The starting design was a 118-residue nanobody modelled against a DinB superfamily protein from Chloroflexota. It sat with all three CDR loops on a patch of target helices and neighbouring loops.

Target sequence: MNMKHHILAALREVFGQWEDLLDSLSEAQITAPLAPSEWSVKDVIAHLWIWQQRSLARSEAARLDREPVYPDWPVAGDPDGEGGADPVNDWIHATYQDASWASLRQEWRAGFIRLLNSAKQIPERDLLDGSRHAWLNGYSMADVLIGSYDHHKEHLDGLREWLREHRQEL

Starting nanobody: EVQLVESGGRLVRTGGSLRLSCAASGSIALVEKLGWFRQAPGKEREVVALIRRYSSSTWHADFVKGRFTISRDNAKNTVYLQMNSLKPEDTAVYYCAAELWYGRFDYWGQGTQVTVSS

Folding the sequences together gives this model.
Amino acid sequence: MNMKHHILAALREVFGQWEDLLDSLSEAQITAPLAPSEWSVKDVIAHLWIWQQRSLARSEAARLDREPVYPDWPVAGDPDGEGGADPVNDWIHATYQDASWASLRQEWRAGFIRLLNSAKQIPERDLLDGSRHAWLNGYSMADVLIGSYDHHKEHLDGLREWLREHRQEL
Amino acid sequence: EVQLVESGGRLVRTGGSLRLSCAASGSIALVEKLGWFRQAPGKEREVVALIRRYSSSTWHADFVKGRFTISRDNAKNTVYLQMNSLKPEDTAVYYCAAELWYGRFDYWGQGTQVTVSS
Repeated sequence: MNMKHHILAALREVFGQWEDLLDSLSEAQITAPLAPSEWSVKDVIAHLWIWQQRSLARSEAARLDREPVYPDWPVAGDPDGEGGADPVNDWIHATYQDASWASLRQEWRAGFIRLLNSAKQIPERDLLDGSRHAWLNGYSMADVLIGSYDHHKEHLDGLREWLREHRQEL
Repeated sequence: EVQLVESGGRLVRTGGSLRLSCAASGSIALVEKLGWFRQAPGKEREVVALIRRYSSSTWHADFVKGRFTISRDNAKNTVYLQMNSLKPEDTAVYYCAAELWYGRFDYWGQGTQVTVSS
């Protein structure tokens, strides 16, 4: 009945589901465009990795009882503002489209594991308290972790649907 | 390809209600968001409401908050805009649009005319 346990278990589950899916694909499949999108599975992993750095920054700040130090991306504007994600996503794609798959997968994996280990060290009462960290503006650190889960899950579900529709064509 | 077809636009009186529909078809697995945009004559196109494909998350522009509601029926791959308390300034062509992962809103319907008489 520990809510922290359930949240961490959900994160580990979606991580494992991604690992299993990635293991099932050849590098040719990983790098091929997911038509009609120009993105590949590799691009999705880069996107998940980069955006999760903000979740990790928040989790480390909560663990250490300080304000978060967000990644300093070379992108103008507020990533959290209306339409602010678009320039970040363009930058991610341009920056990592030629990166090696093995390197990107390792970075994503390492970042996810760091998030899990960081969040594990936050006491449950602090994790669930929506007023514990003023810099979360009424959200709890649990909300941050659930958001990271949802982000991974949404892309996983979409990719699974895409693969079901297109496997016989590959 | 993603294909979007709007329907339901018509002439209504001030204070009236109207529901728009947008049927999505084709390769829709990687659609992140669907939405309604509108464009009045001589004005720029503006976002009205957005809904995520794989969650219940919605967003509404301030100028329609409390009056319009976006919703979806995933079984029919259809997105709706319920428009209540219509005003003459809501007169516009309403477009359905879809955004793929990392994309922009690159897929658009042909539009449906809504006219609100004073």

Numbering runs sequentially along each chain, with no antibody scheme. CDR1 rested against the target's L34, P36, E161 and W162, and CDR2 faced its acidic E154, D157 and E161. CDR3 covered the area around target W39, V44, H47 and H155 and reached D86 and D90. Every structure and effect here came from computer prediction, and none was measured. Each mutant was built on and compared with the best design so far, the current lead. Swapped positions always belong to the nanobody, and their contact partners to the target.

The first mutant combined R to K at position 53 with Y to V at position 54. R53 had formed a salt bridge with E161, while Y54 lay against E154, D157 and G158 and hydrogen-bonded to E161. This variant's predicted binding was weaker than that of the starting design. It could not be placed reliably, but the shorter side chains may have struggled to reach E161.

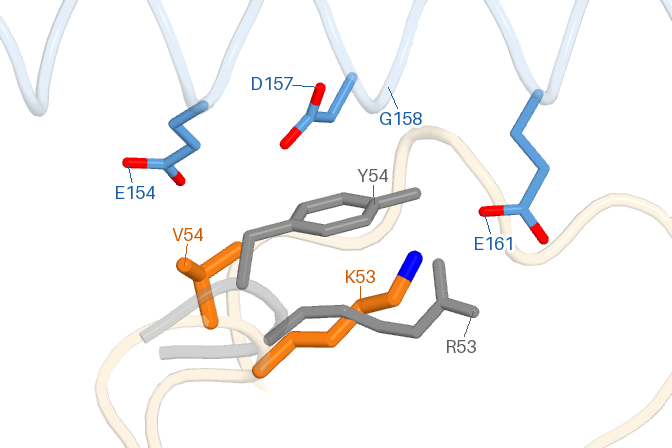
R to K at 53 and Y to V at 54, with old side chains gray, new ones orange, and target E154, D157, G158 and E161 blue. Each close-up shows one of several predicted models, with close polar atoms joined by dashes; only those that persist from model to model count as bonds in the text.

Next came Y to S at position 102 with R to L at position 104. Y102 had touched W39, H47 and N89, hydrogen-bonding to H47, and R104 had paired with D86 and D90. The calculations indicated that these swaps disfavored complex formation. No dependable structure emerged, and losing either the ring or the charge could have been responsible.

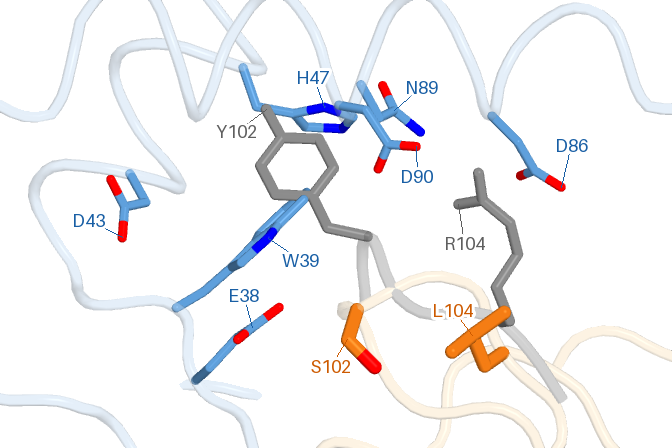
Y to S at 102 and R to L at 104, near target W39, H47, D86, N89 and D90.

Y to R at position 54 was paired with L to N at position 100, replacing the tyrosine on the acidic helix and a leucine resting on P36 and S37. The predicted consequence was greatly weakened binding. The geometry was uncertain, though polar asparagine may have been a poor substitute for leucine against proline.

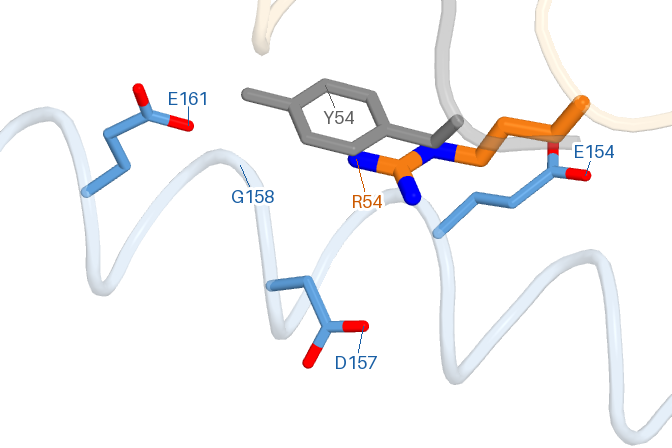
Y to R at 54, beside target E154, D157, G158 and E161.

R to I at position 52 and Y to S at position 54 replaced a salt bridge to E154 and the ring lying beside it. Modelled binding was weaker than the current lead's. There was no trustworthy pose, but the pair plausibly gave up both charge attraction and contact area.

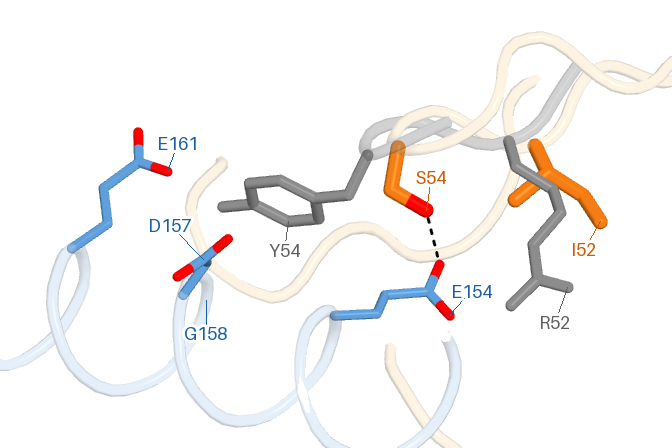
R to I at 52 and Y to S at 54, with target E154, D157, G158 and E161.

Another mutant joined Y to R at position 54, on the acidic helix, with W to F at position 101, where tryptophan had touched V44, H155, G158 and L159. The calculations indicated that this favored complex formation, and it became the current lead. R54 lay along E154 and D157 and salt-bridged to E161, while F101 settled on E154 and H155. The nanobody's Y102 gained V44 but lost its N89 contact and its hydrogen bond to H47. Better charge matching or the smaller ring could explain the gain. Since R54 was acceptable here, N100 became the likelier culprit in the earlier pairing.

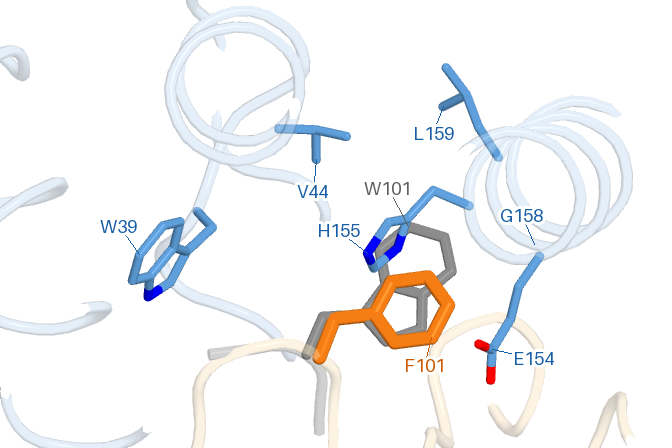
W to F at 101, among target V44, E154, H155, G158 and L159.

On that background came A to Y at position 29 and Y to K at position 107. A29 had nestled against E161 and W162, whereas Y107 only grazed P36. The computed consequence was much weaker binding. With no reliable placement to inspect, crowding at position 29 was just one possibility.

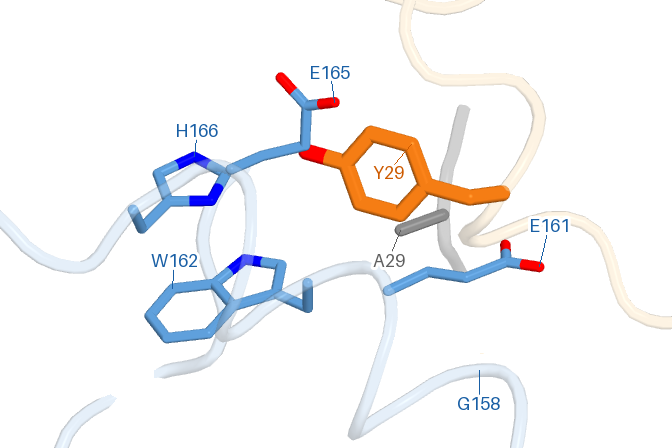
A to Y at 29, near target E161, W162, E165 and H166.

L to F at position 30 accompanied Y to H at position 102. L30 had touched L34 and W162, and Y102 sat among W39, V44, H47 and H155, hydrogen-bonded to H155. Predicted binding fell far below the current lead's, and the pose was unresolved. Phenylalanine may have been too bulky, or histidine too polar.

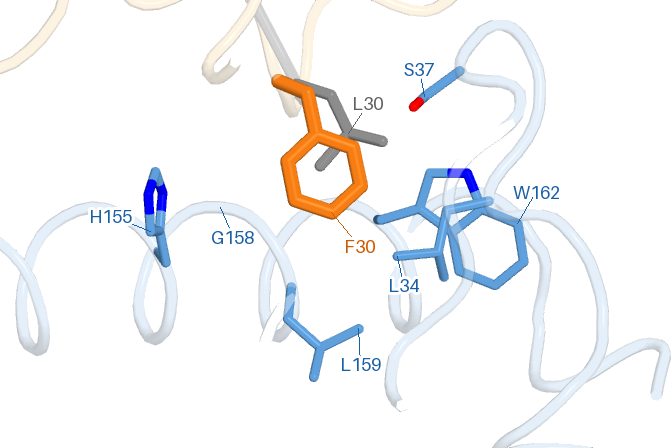
L to F at 30, near target L34, G158, L159 and W162.

R to N at position 52 and R to H at position 54 replaced the arginines paired with E154 and E161, respectively. In the calculations, this strongly disfavored complex formation. No new contacts could be assigned, but removing positive charge opposite an acidic helix was a likely cause.

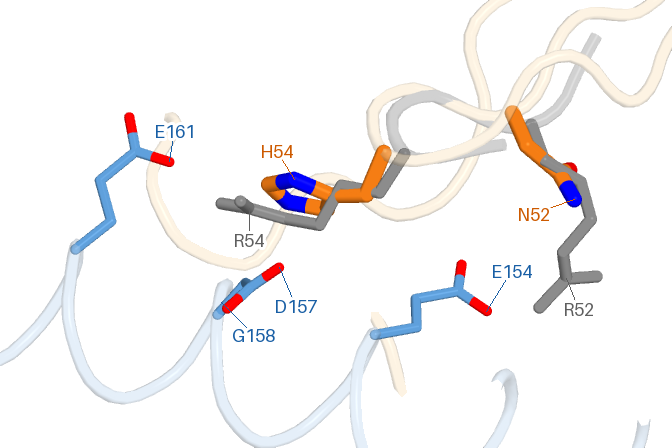
R to N at 52 and R to H at 54, facing target E154, D157 and E161.

S to R at position 27 changed a serine that leaned on P36. The predicted result was weakened binding. R27 nevertheless hydrogen-bonded to H166 and salt-bridged to E169, and the nanobody's A29 gained a backbone hydrogen bond to E165. These additions perhaps failed to repay the loss of the P36 contact and of F101's contact with target E154.

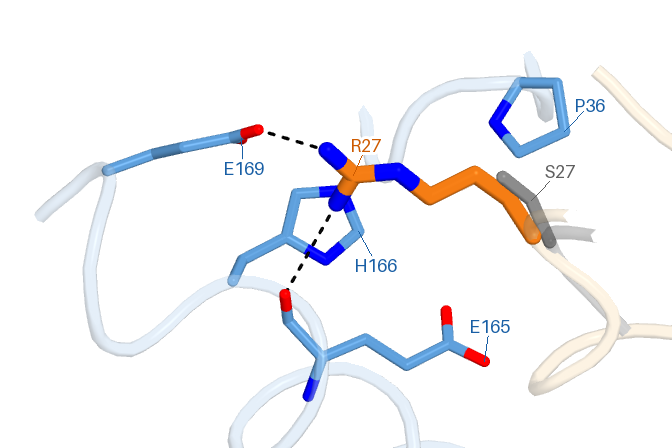
S to R at 27, with target P36, E165, H166 and E169.

A to T at position 29 altered only the alanine against E161 and W162. This mutant's computed binding was far weaker than the current lead's. It had no well-defined pose, but the result suggested too little room for a branched side chain, consistent with the tyrosine mutant.

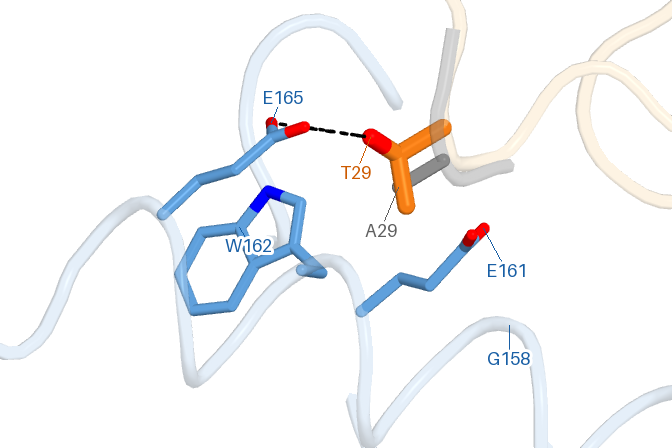
A to T at 29, beside target G158, E161, W162 and E165.

A to G at position 29 removed the methyl group from that same spot. The calculations indicated that this disfavored complex formation. G29 and its neighbour I28 made backbone hydrogen bonds to target E165, but the packing against E161 and W162 disappeared, as did S27's contact with P36. Alanine apparently filled a small space that glycine left empty.

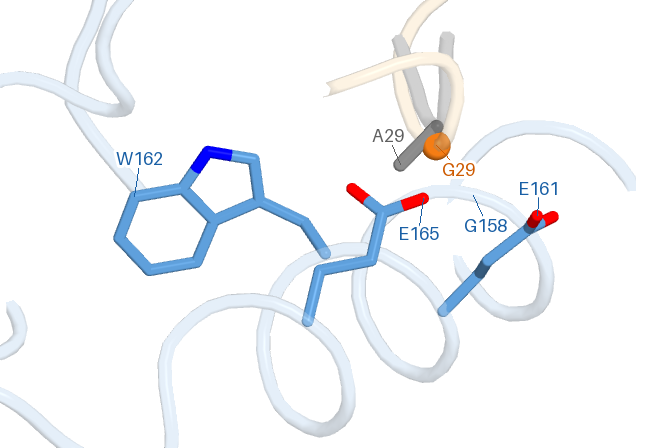
A to G at 29, beside target G158, E161, W162 and E165.

R to Q at position 54 and F to Q at position 101 replaced a salt bridge to E161 and the ring on E154 and H155. The modelled consequence was sharply weakened binding. The arrangement was uncertain, though glutamine could supply neither the charge nor the aromatic surface.

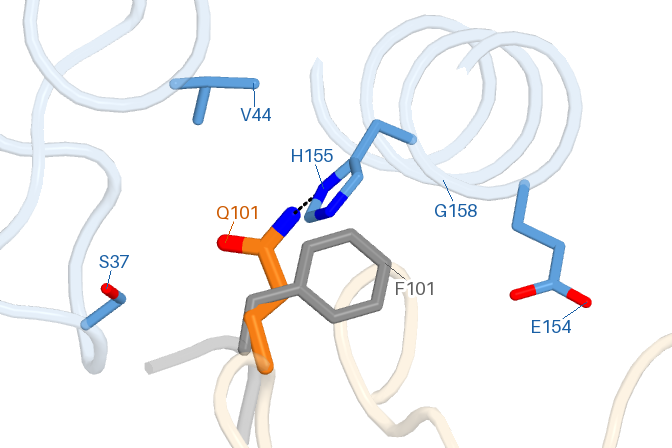
F to Q at 101, near target S37, V44, E154 and H155.

R to H at position 54 came with L to Y at position 100, changing residues that had engaged the acidic helix and the P36 and S37 loop. Binding was predicted to be far weaker than the current lead's. Without a credible pose, lost charge and excess bulk both remained plausible reasons.

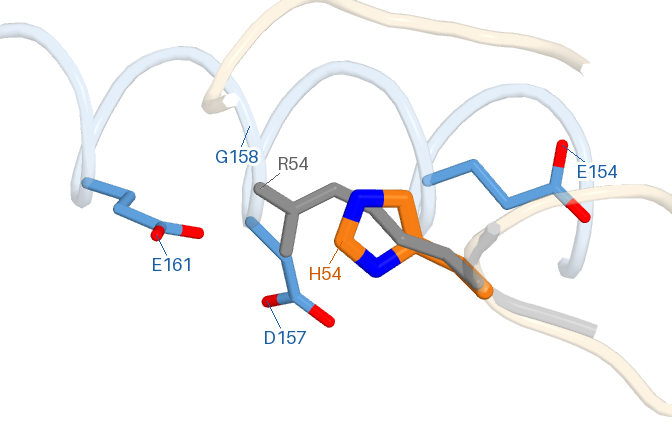
R to H at 54, against target E154, D157, G158 and E161.

S to I at position 55 was combined with Y to F at position 102. S55 had no consistent partner, while Y102 touched W39, V44, H47 and H155. By calculation, the pair favored complex formation, and both swaps were carried forward. I55 packed against E154, and F102 kept the ring's contacts without the hydrogen bond to H155. The nanobody's E99 also no longer sat close to the like-charged D86. Added packing may have helped, and the hydroxyl looked dispensable, but neither swap was tested alone.

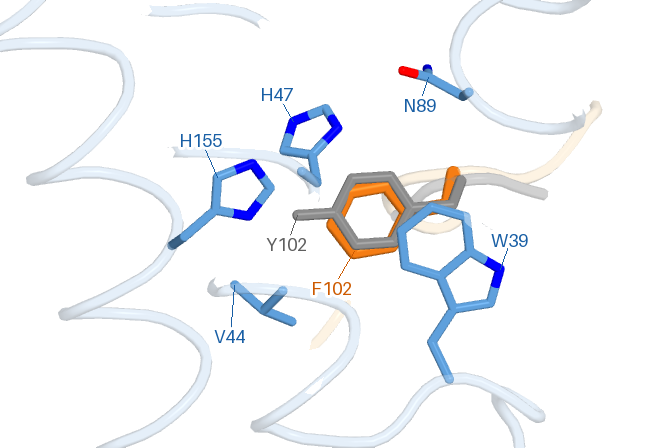
Y to F at 102, among target W39, V44, H47, N89 and H155.

E to K at position 99 reversed the charge of a residue with no lasting target contact. The predicted consequence was strengthened binding, making this the current lead. K99 formed a salt bridge with D86, so the gain probably came from offering that acidic patch a complementary charge.

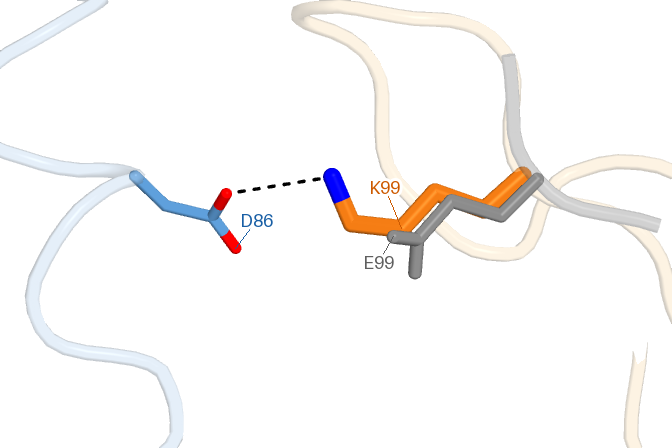
E to K at 99, with target D86.

L to M at position 50 changed a residue that only brushed E82. Expected binding was on par with the current lead's, and leucine stayed. Methionine made the same marginal contact, which probably explained the indifference.

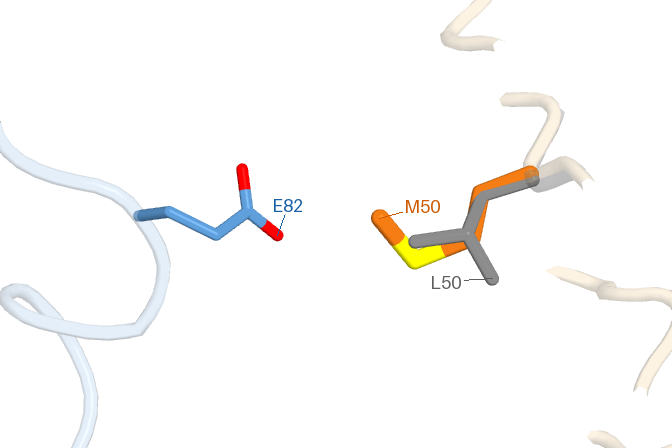
L to M at 50, with target E82.

F to S at position 101 removed the ring lying on E154 and H155. The calculations indicated that this disfavored complex formation. Serine only skimmed S37 and H155, and the nanobody's I55 lost a contact it had with D150. The small side chain seemingly left the site underfilled.

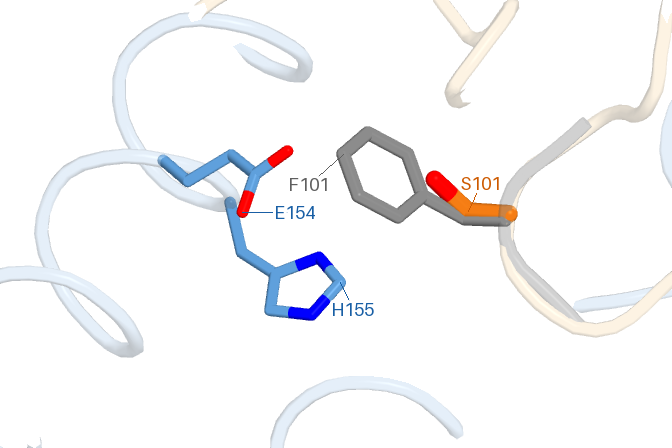
F to S at 101, beside target E154 and H155.

A to H at position 29 and I to Y at position 55 enlarged the alanine against E161 and W162 and the isoleucine against D150 and E154. The computed effect was greatly weakened binding, with no dependable structure. Crowding at position 29 would fit the other enlargements there, although Y55 may have contributed.

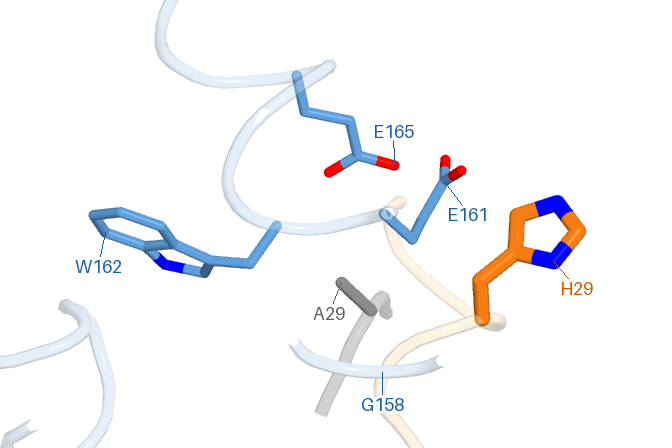
A to H at 29, near target G158, E161, W162 and E165.

The best design overall carried Y to R at position 54, S to I at 55, E to K at 99, W to F at 101 and Y to F at 102. Its interface was confidently modelled, and its predicted binding was far stronger than the starting design's.

Its sequence: EVQLVESGGRLVRTGGSLRLSCAASGSIALVEKLGWFRQAPGKEREVVALIRRRISSTWHADFVKGRFTISRDNAKNTVYLQMNSLKPEDTAVYYCAAKLFFGRFDYWGQGTQVTVSS

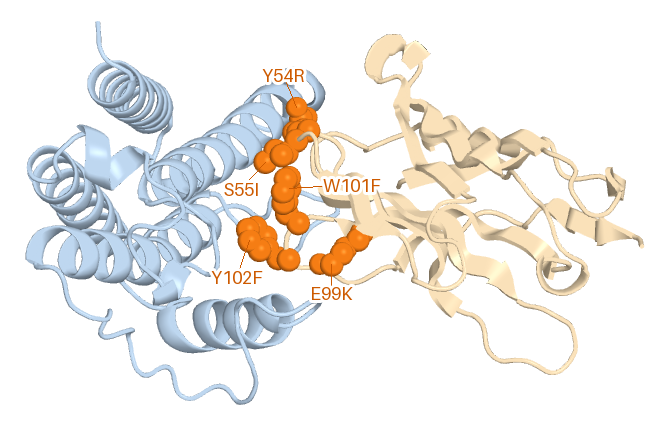
The whole final complex, with the target pale blue, the nanobody pale orange, and side chains that differ from the start as orange spheres.

Taken together, the predictions favored positive charge opposite both acidic patches: the binder's R52, R53 and R54 facing target E154 and E161, and its K99 and R104 facing the D86 and D90 patch. Between them they favored phenylalanines, F101 on target E154 and H155 and F102 among W39, V44, H47, N89 and H155. Aliphatic side chains completed the preferred interface, with L30 on target L34, G158 and W162, I55 on D150 and E154, and L100 on P36 and S37, though the evidence for these came from paired swaps.

In CDR1, the predictions preferred alanine at position 29 to anything larger or smaller that was tried, and serine to arginine at 27. They argued against crowding that loop, stripping positive charge from CDR2, or trading the CDR3 rings for polar side chains.